# Minibinder designs against a bacterial polyketide cyclase

Target, a bacterial polyketide cyclase: MSTPRHIGISIACSLERAYALLAPPEHFPLWASGLAGALRRAGDGWLADTPHGAMPVRFSPLNDYGVLDHWLSPPGQAEVYIPLRLLARDDGCELVLTLFRPPGVDDARFEADAAWMARDLAAAKAWLESQPAS

Starting binder: KKYGYVFTEELYEILVEQQRFLIEDMSPEEAADYLRRRIAMLERLVEEGDDPEYVRMVRFALAVARRVLREHEEEQQ

This is the structural model for those sequences.
């Protein structure tokens, strides 16, 4: 079992506000551009337009615990679990994504995926910190 | 205004870099195809949107995608 990568970023925004802004699937185009570039409803679920075609996406139910998990169903591949969590802090919150190495993925590809995720978290931070306080 | 989302130049440049990184491992043809599909989808979301704040957000994402496609096409000349 390979070691996962835990990718985090500090955001100067309360957990509650960060959750309100990040949880709606319609907001994904601003920060998760690679996976949810053009996220749309399709029946009971959601479809993301990705470099490799339309991909079903499932989201964790709304909750009070900062859980922003989602599951990706790339065509012809096993479902990919993307844990994403907000952790409360006195001066804001931490946004933490866990990236598991898929079978057969070499180090270079895995590091590229991790760098991708770090850029998404940076976009989320930039967006959240630029919003007016409620 | 209840929903005054702010879209900064810093955010724009971060999103441009994200898109550049996404297409880096694609063939030139795959990258162009992806970017064109993304633009078409975002254009539809603008047309169908009935929330002005959401439409502003989509237009911001659309500007990013258009810049990256333009740069990509110029590199292929």
């Amino acid at each position: 079992m390979s070691t996962p990568r835990h990718i985090g970023i500090s955001i100067a925004c309360s957990l509650e506000r960060a959750y309100a802004l990040l949880a709606p699937p319609e907001h994904f185009p601003l920060w998760a551009s690679g996976l949810a570039g053009a996220l749309r409803r399709a029946g009971d679920g959601w479809l993301a337009d990705t470099p490799h075609g339309a991909m079903p996406v499932r989201f964790s139910p709304l909750n009070d615990y900062g859980v922003l998990d989602h599951w990706l169903s790339p065509p012809g591949q096993a479902e990919v679990y993307i844990p994403l969590r907000l952790l409360a802090r006195d001066d804001g919150c931490e946004l933490v994504l866990t990236l598991f190495r898929p079978p057969g993925v070499d180090d270079a590809r895995f590091e590229a995926d991790a760098a991708w995720m770090a850029r998404d978290l940076a976009a989320a931070k930039a967006w959240l910190e630029s919003q007016p306080a409620s | 205004k209840k929903y005054g989302y702010v879209f900064t130049e810093e955010l724009y440049e971060i999103l441009v870099e994200q898109q550049r990184f996404l297409i880096e491992d694609m063939s030139p043809e795959e990258a162009a195809d992806y970017l064109r599909r993304r633009i078409a989808m975002l254009e539809r979301l603008v047309e169908e949107g009935d929330d002005p704040e959401y439409v502003r957000m989509v237009r911001f994402a659309l500007a990013v995608a258009r810049r990256v496609l333009r740069e990509h096409e110029e590199e292929q000349q």

All structures and binding outcomes here were predicted computationally, and none was measured in an experiment.

Round 1. L15Q+F21H+R37V was made on the starting binder, the first template (the best design so far). L15 had rested on target L30, and F21 on target A115, W116 and R119. R37 had formed a salt bridge with target D49 and a hydrogen bond to the target T50 backbone. Judged against the template, the replacements conferred diminished predicted binding. No reliable pose emerged. Losing two hydrophobic contacts and a charge pair together was a plausible cause, and the template stayed.

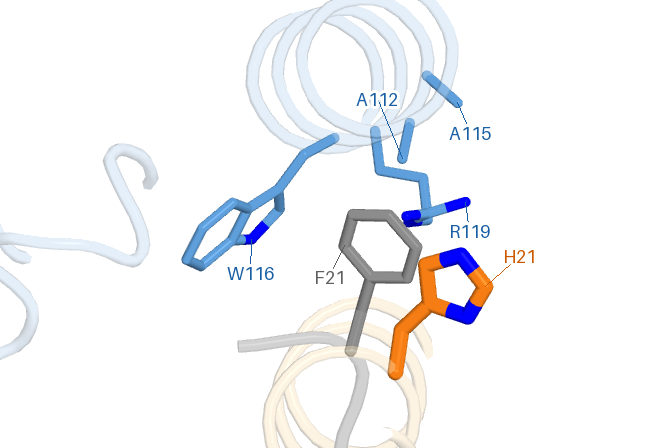
F21H beside target A115, W116 and R119, with the old side chain gray, the new one orange and target residues blue. Here and below, any dashes link polar atoms that lie close in one sampled model; the text follows the consensus of the predictions, so the two can differ.

Round 2. V6Q+Q18T changed V6, which lay against target P132 and hydrogen-bonded through its backbone to target Q131, and Q18, which hydrogen-bonded to target S33, D120 and the backbones of W31 and R119. Set against the template, the variant was about indistinguishable in predicted binding and was not kept. Q6 preserved both contacts, while the shorter T18 only grazed the target. The glutamine's hydrogen bonds had perhaps been worth little overall.

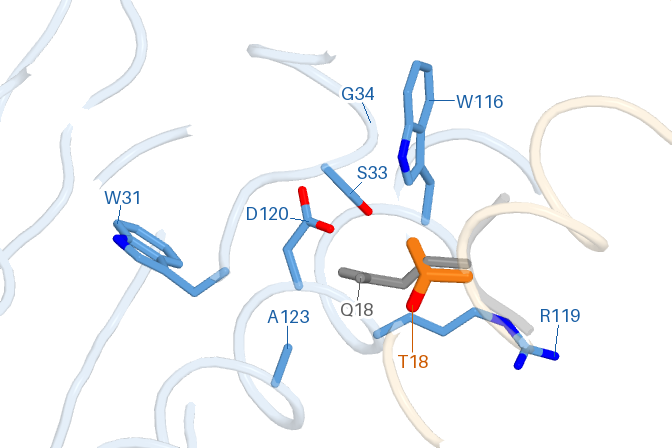
Q18T near target W31, S33, R119 and D120.

Round 3. L11K+Y34E replaced L11 in helix 1, which contacted target A123 and W127, and Y34 in helix 2, which covered target T50 and P51. Relative to the template, predicted affinity was lowered, and the pair was dropped. The model could not place the binder with confidence. Both replacements put a charge against a largely nonpolar surface, where shedding water was probably costly.

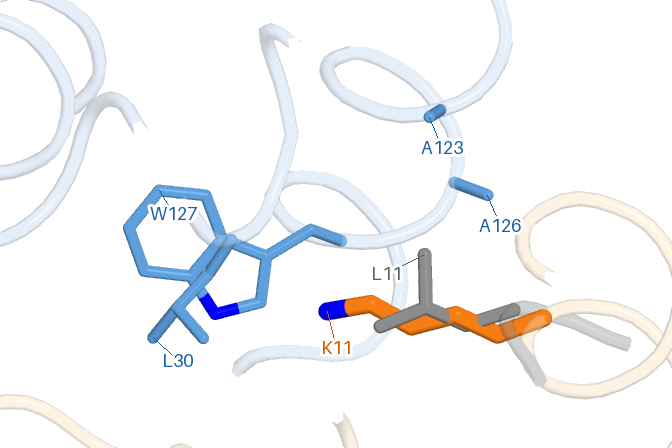
L11K with target L30, A123, A126 and W127.

Round 4. F7Y+Q18K altered F7, a loop residue touching target L30, and Q18, with its hydrogen bonds around target S33 and D120. The pair conferred greatly improved predicted binding and became the template. Y7 reached target W127 as well as L30. K18 retained the bonds to target S33 and the W31 backbone and formed a salt bridge with D120, while binder F60 gained contact with target L30. The new charge pair and broader aromatic contact could each have helped, but they were not tested apart.

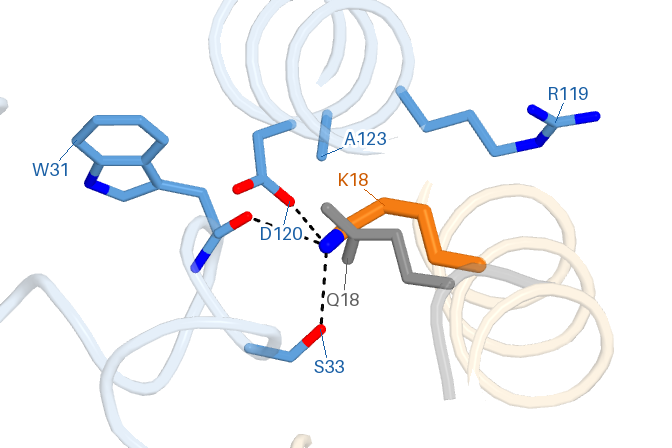
Q18K among target W31, S33, R119 and D120.

Round 5. V6E+I14V changed V6, now against target S130 and P132 with its backbone bond to Q131, and I14, which sat on target A123. Predicted binding was far inferior to that of the template, which was retained. No dependable pose was found. Since glutamine had been tolerated at position 6, the glutamate's charge or the shortening of I14 seemed likelier causes than the loss of valine itself.

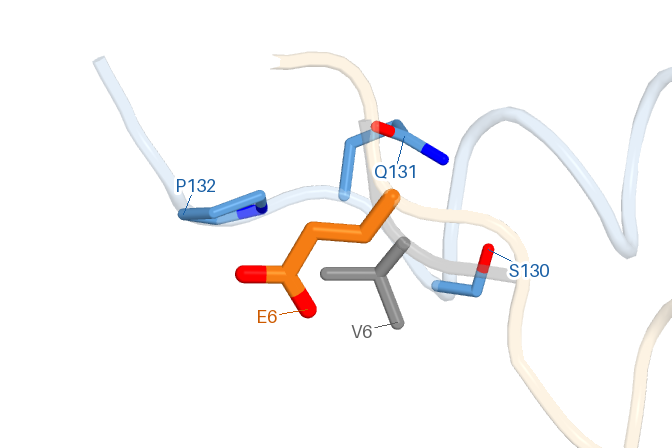
V6E beside target S130, Q131 and P132.

Round 6. Y7Q+R37T replaced Y7, which lay across target L30 and W127, and R37, which in this template only brushed target T50 and P51. Predicted affinity fell sharply, and the variant was discarded. Its placement on the target was uncertain. With R37 making so little contact, removal of the aromatic ring at position 7 was the more natural explanation.

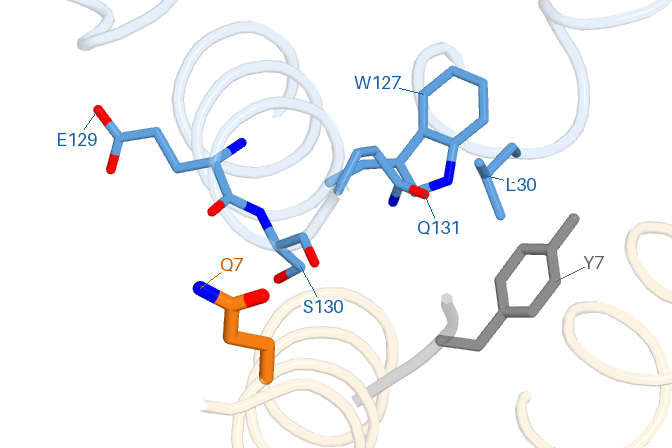
Y7Q laid onto the earlier design's pose, near target L30, W127 and Q131.

Round 7. L11M+L42Y changed L11, on target A123 and W127, and L42, a helix 2 residue with no consistent target contact. The replacements conferred greatly diminished predicted binding, leaving the template in place. No trustworthy pose resulted, and the contacts offered no clear explanation. Flexible methionine may have fitted less snugly, or the bulky tyrosine may have disturbed the binder's own packing.

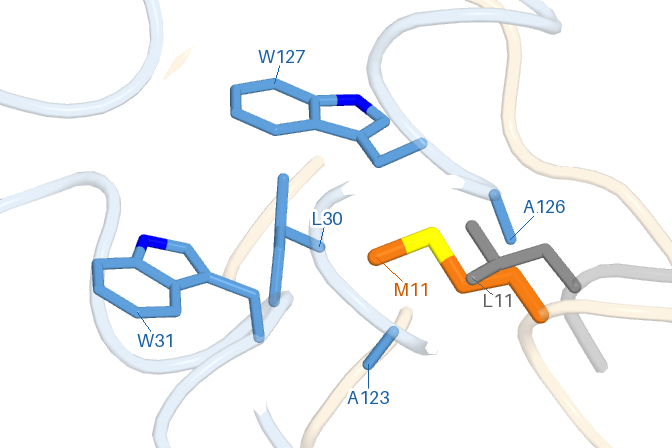
L11M with target L30, W31, A123 and W127.

Round 8. Y34V+R38W replaced Y34, which touched target P51, and R38, which lay against target G37 and hydrogen-bonded to its backbone. Beside the template, the variant proved inferior in predicted binding and was set aside. V34 and W38 still touched target P51 and G37, respectively, but the hydrogen bond was gone. Binder K18 also lost its bond to target S33, and binder M26 its contact with target P51. Nonpolar contact apparently did not make up for these losses.

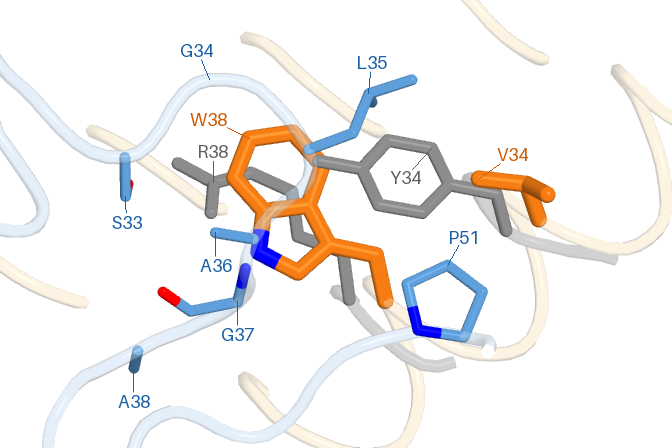
R38W+Y34V near target A36, G37, A38 and P51.

Round 9. R37L+M57Q changed R37, at the fringe of target T50 and P51, and M57 in helix 3, which nestled against target H27, L30 and W127. Relative to the template, predicted affinity was much lowered, and neither replacement was kept. The model settled on no reliable pose. Glutamine has roughly methionine's length, so its polarity may have been the difficulty on this hydrophobic patch, although R37L could have contributed.

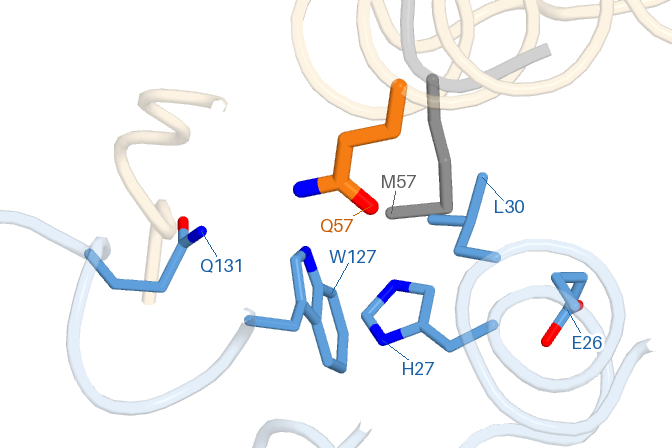
M57Q beside target H27, L30 and W127.

Round 10. K18Q+L22W reverted K18, the salt-bridge partner of target D120, and enlarged L22, which touched target W116. The pair conferred much weaker predicted binding than the template and was dropped. Q18 hydrogen-bonded to target S33, D120 and the W31 backbone, without a salt bridge. W22 reached target G34 and P51 in addition to W116, but binder V6 lost target S130 and binder L11 lost target A123. The result fitted a useful role for the lysine's charge, though the tryptophan may also have shifted helix 1.

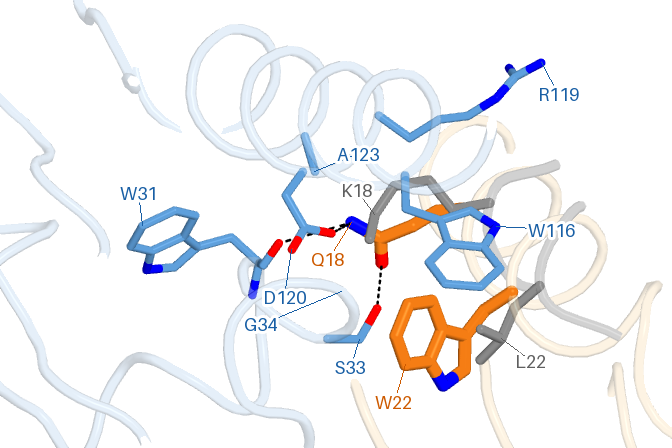
K18Q+L22W among target S33, G34, W116 and D120.

Round 11. Y5E+M57P replaced Y5, which spread over target L21, H27, W127 and Q131, and M57, which shared target H27 and W127 with it and also met L30. Predicted binding was far inferior, so the template stood. The complex could not be modelled with confidence. Glutamate removed a broad aromatic contact, and proline, lacking a backbone NH, probably disrupted helix 3.

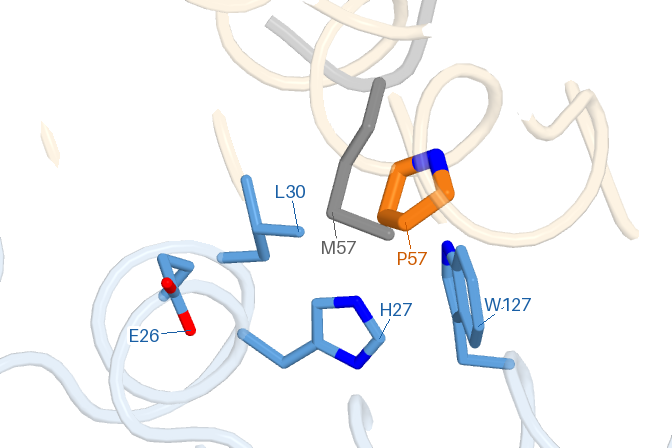
M57P near target E26, H27, L30 and W127.

Round 12. V6E+M57F again changed V6, beside target S130, Q131 and P132, and M57, against target H27, L30 and W127. Predicted affinity was greatly lowered, and the template was unchanged. No credible pose appeared. A rigid ring may not have fitted where methionine could bend, but V6E had also been part of the loss in round 5, so the phenylalanine could not be singled out.

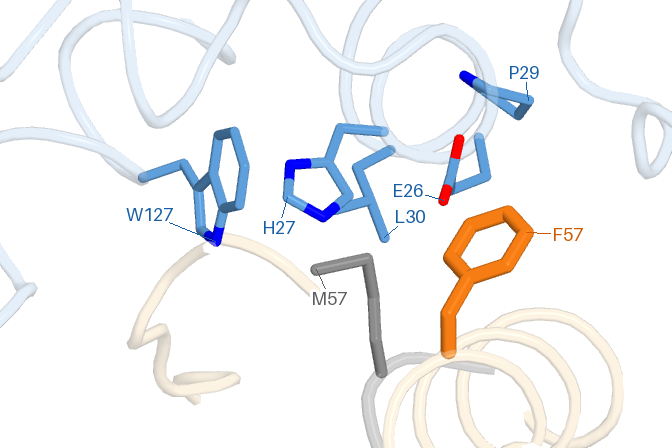
M57F with target H27, P29, L30 and W127.

Round 13. L11F+Y34F altered L11, on target A123 and W127, and Y34, on target P51. Judged against the template, the pair conferred improved predicted binding and was carried forward. F11 kept both contacts and added target L30 and A126. F34 made no persistent contact, and binder Y5, V6 and Y7 lost target Q131, S130 and L30, respectively. The phenyl ring at position 11 probably filled the hydrophobic site more fully than leucine had.

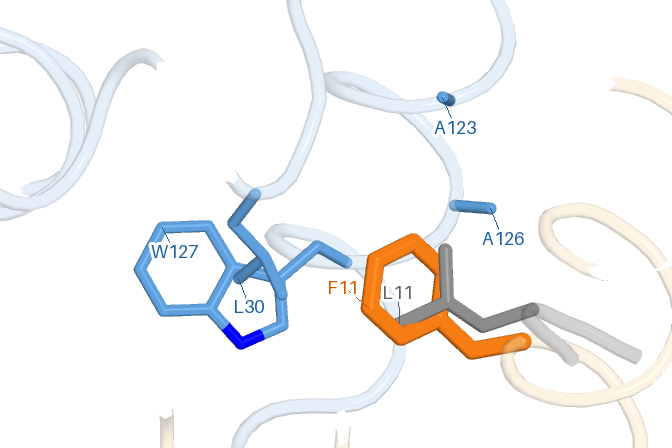
L11F among target L30, A123, A126 and W127.

Round 14. Y3E+Q19N+A61L changed Y3 in the opening loop, Q19 in helix 1 and A61 in helix 3, none of which had steadily touched the target. The variant was superior in predicted binding and became the template. E3 and N19 remained out of steady contact, whereas L61 reached target P29 and L30. Binder Y5 and Y7 regained target Q131 and L30, binder K18 traded target A123 for W116, and binder M57 lost target W127. Leucine's longer reach onto a nonpolar surface was the likeliest source of the gain, though it was not isolated.

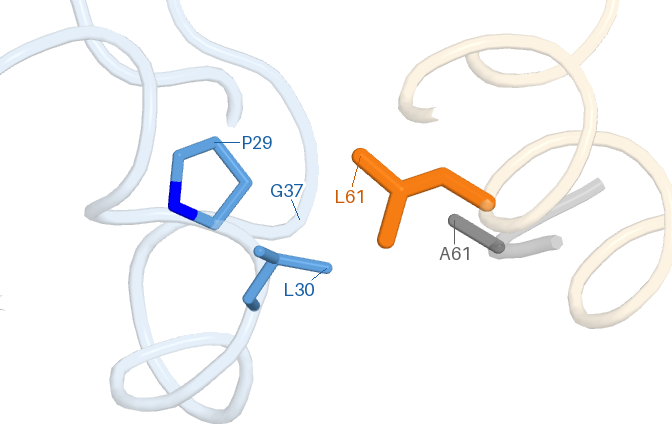
A61L beside target P29 and L30.

Round 15. Y7Q+R38Q replaced Y7, on target L30 and W127, and R38, which touched target G37 and now held target D49 by a salt bridge and a bond to its backbone. Predicted affinity dropped steeply, and the template was retained. Q7 had no stable contact, and Q38 only skimmed target A36, G37 and D49. Binder R37 also lost a salt bridge to target D49, and binder L22 its contact with target P51. The binder had probably lost its hold at two separate sites.

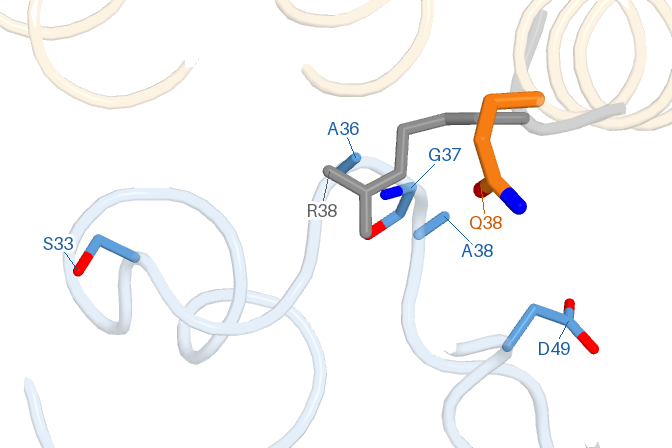
R38Q near target A36, G37 and D49.

Round 16. I14L+F34Y changed I14, on target A123, and F34, which in this template rested on target T50 and P51. The pair conferred essentially no change in predicted binding and was not adopted. Both new residues kept those contacts. Binder K18 swapped target W116 for A123, while binder L22 lost target P51 and binder R38 its bond to the target D49 backbone. The hydroxyl at position 34 seemed to matter little, which pointed to L11F as the source of the gain in round 13.

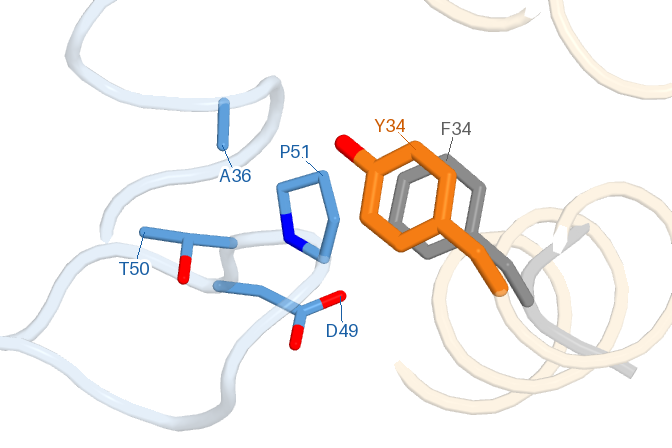
F34Y with target D49, T50 and P51.

Round 17. F11Y+L61E replaced F11, set among target L30, A123, A126 and W127, and L61, on target P29 and L30. Against the template, predicted binding was far inferior, and the variant was discarded. No reliable pose was obtained. A hydroxyl and a carboxylate had both been introduced near target L30, and burying either was likely to be costly.

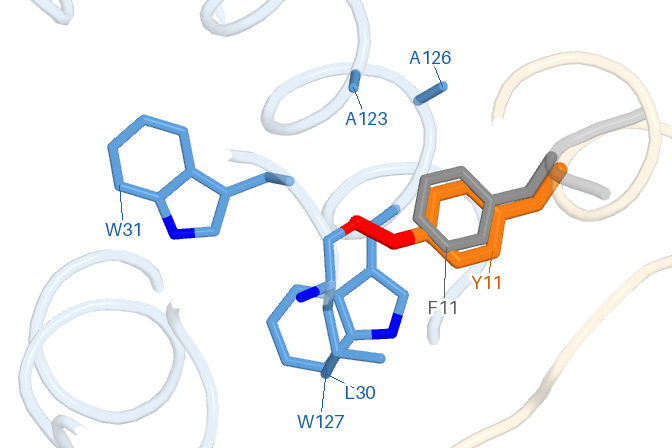
F11Y among target L30, A123, A126 and W127.

The best design was the round 14 template, Y3E+F7Y+L11F+Q18K+Q19N+Y34F+A61L. Its interface was modelled with confidence, and its predicted binding was far better than that of the starting binder.

Final binder: KKEGYVYTEEFYEILVEKNRFLIEDMSPEEAADFLRRRIAMLERLVEEGDDPEYVRMVRFLLAVARRVLREHEEEQQ

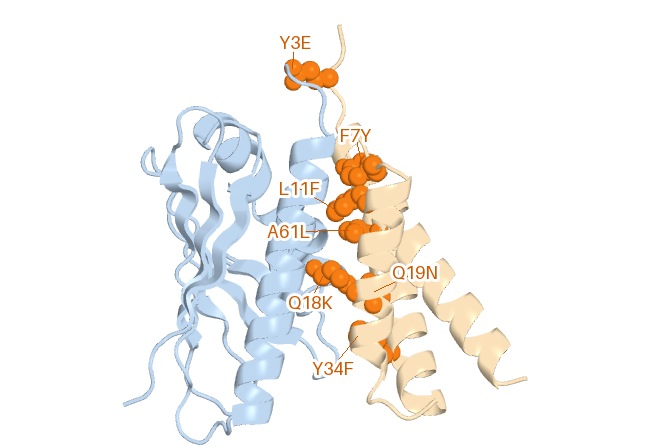
The final complex, with the target pale blue, the binder pale orange and side chains that differ from the start as orange spheres.

Every round combined replacements, so preferences at single positions remained inferences. The predictions favored broad hydrophobic coverage of target L30, W127 and their neighbors. On the binder, that meant aromatic rings at positions 5 and 7, phenylalanine at 11, methionine at 57 and leucine at 61, supported by F60. Further along helix 1, binder F21 and L22 covered target W116. Isoleucine or leucine served at binder position 14, and either phenylalanine or tyrosine at 34, against target T50 and P51.

The predictions also favored positive charges facing two target aspartates: binder K18 at D120, and binder R37 and R38 at D49, although the bridges to D49 came and went between models. Binder position 6 bonded through its backbone and accepted valine or glutamine, but both variants with glutamate there fared much worse. The changes to avoid, on these predictions, were charged or amide side chains on the hydrophobic patch, proline in helix 3, and removal of the lysine or either arginine. Extra bulk did not reliably help, since variants with tryptophan at binder position 22 or 38, tyrosine at 11 or 42, or phenylalanine at 57 all had weaker predicted binding.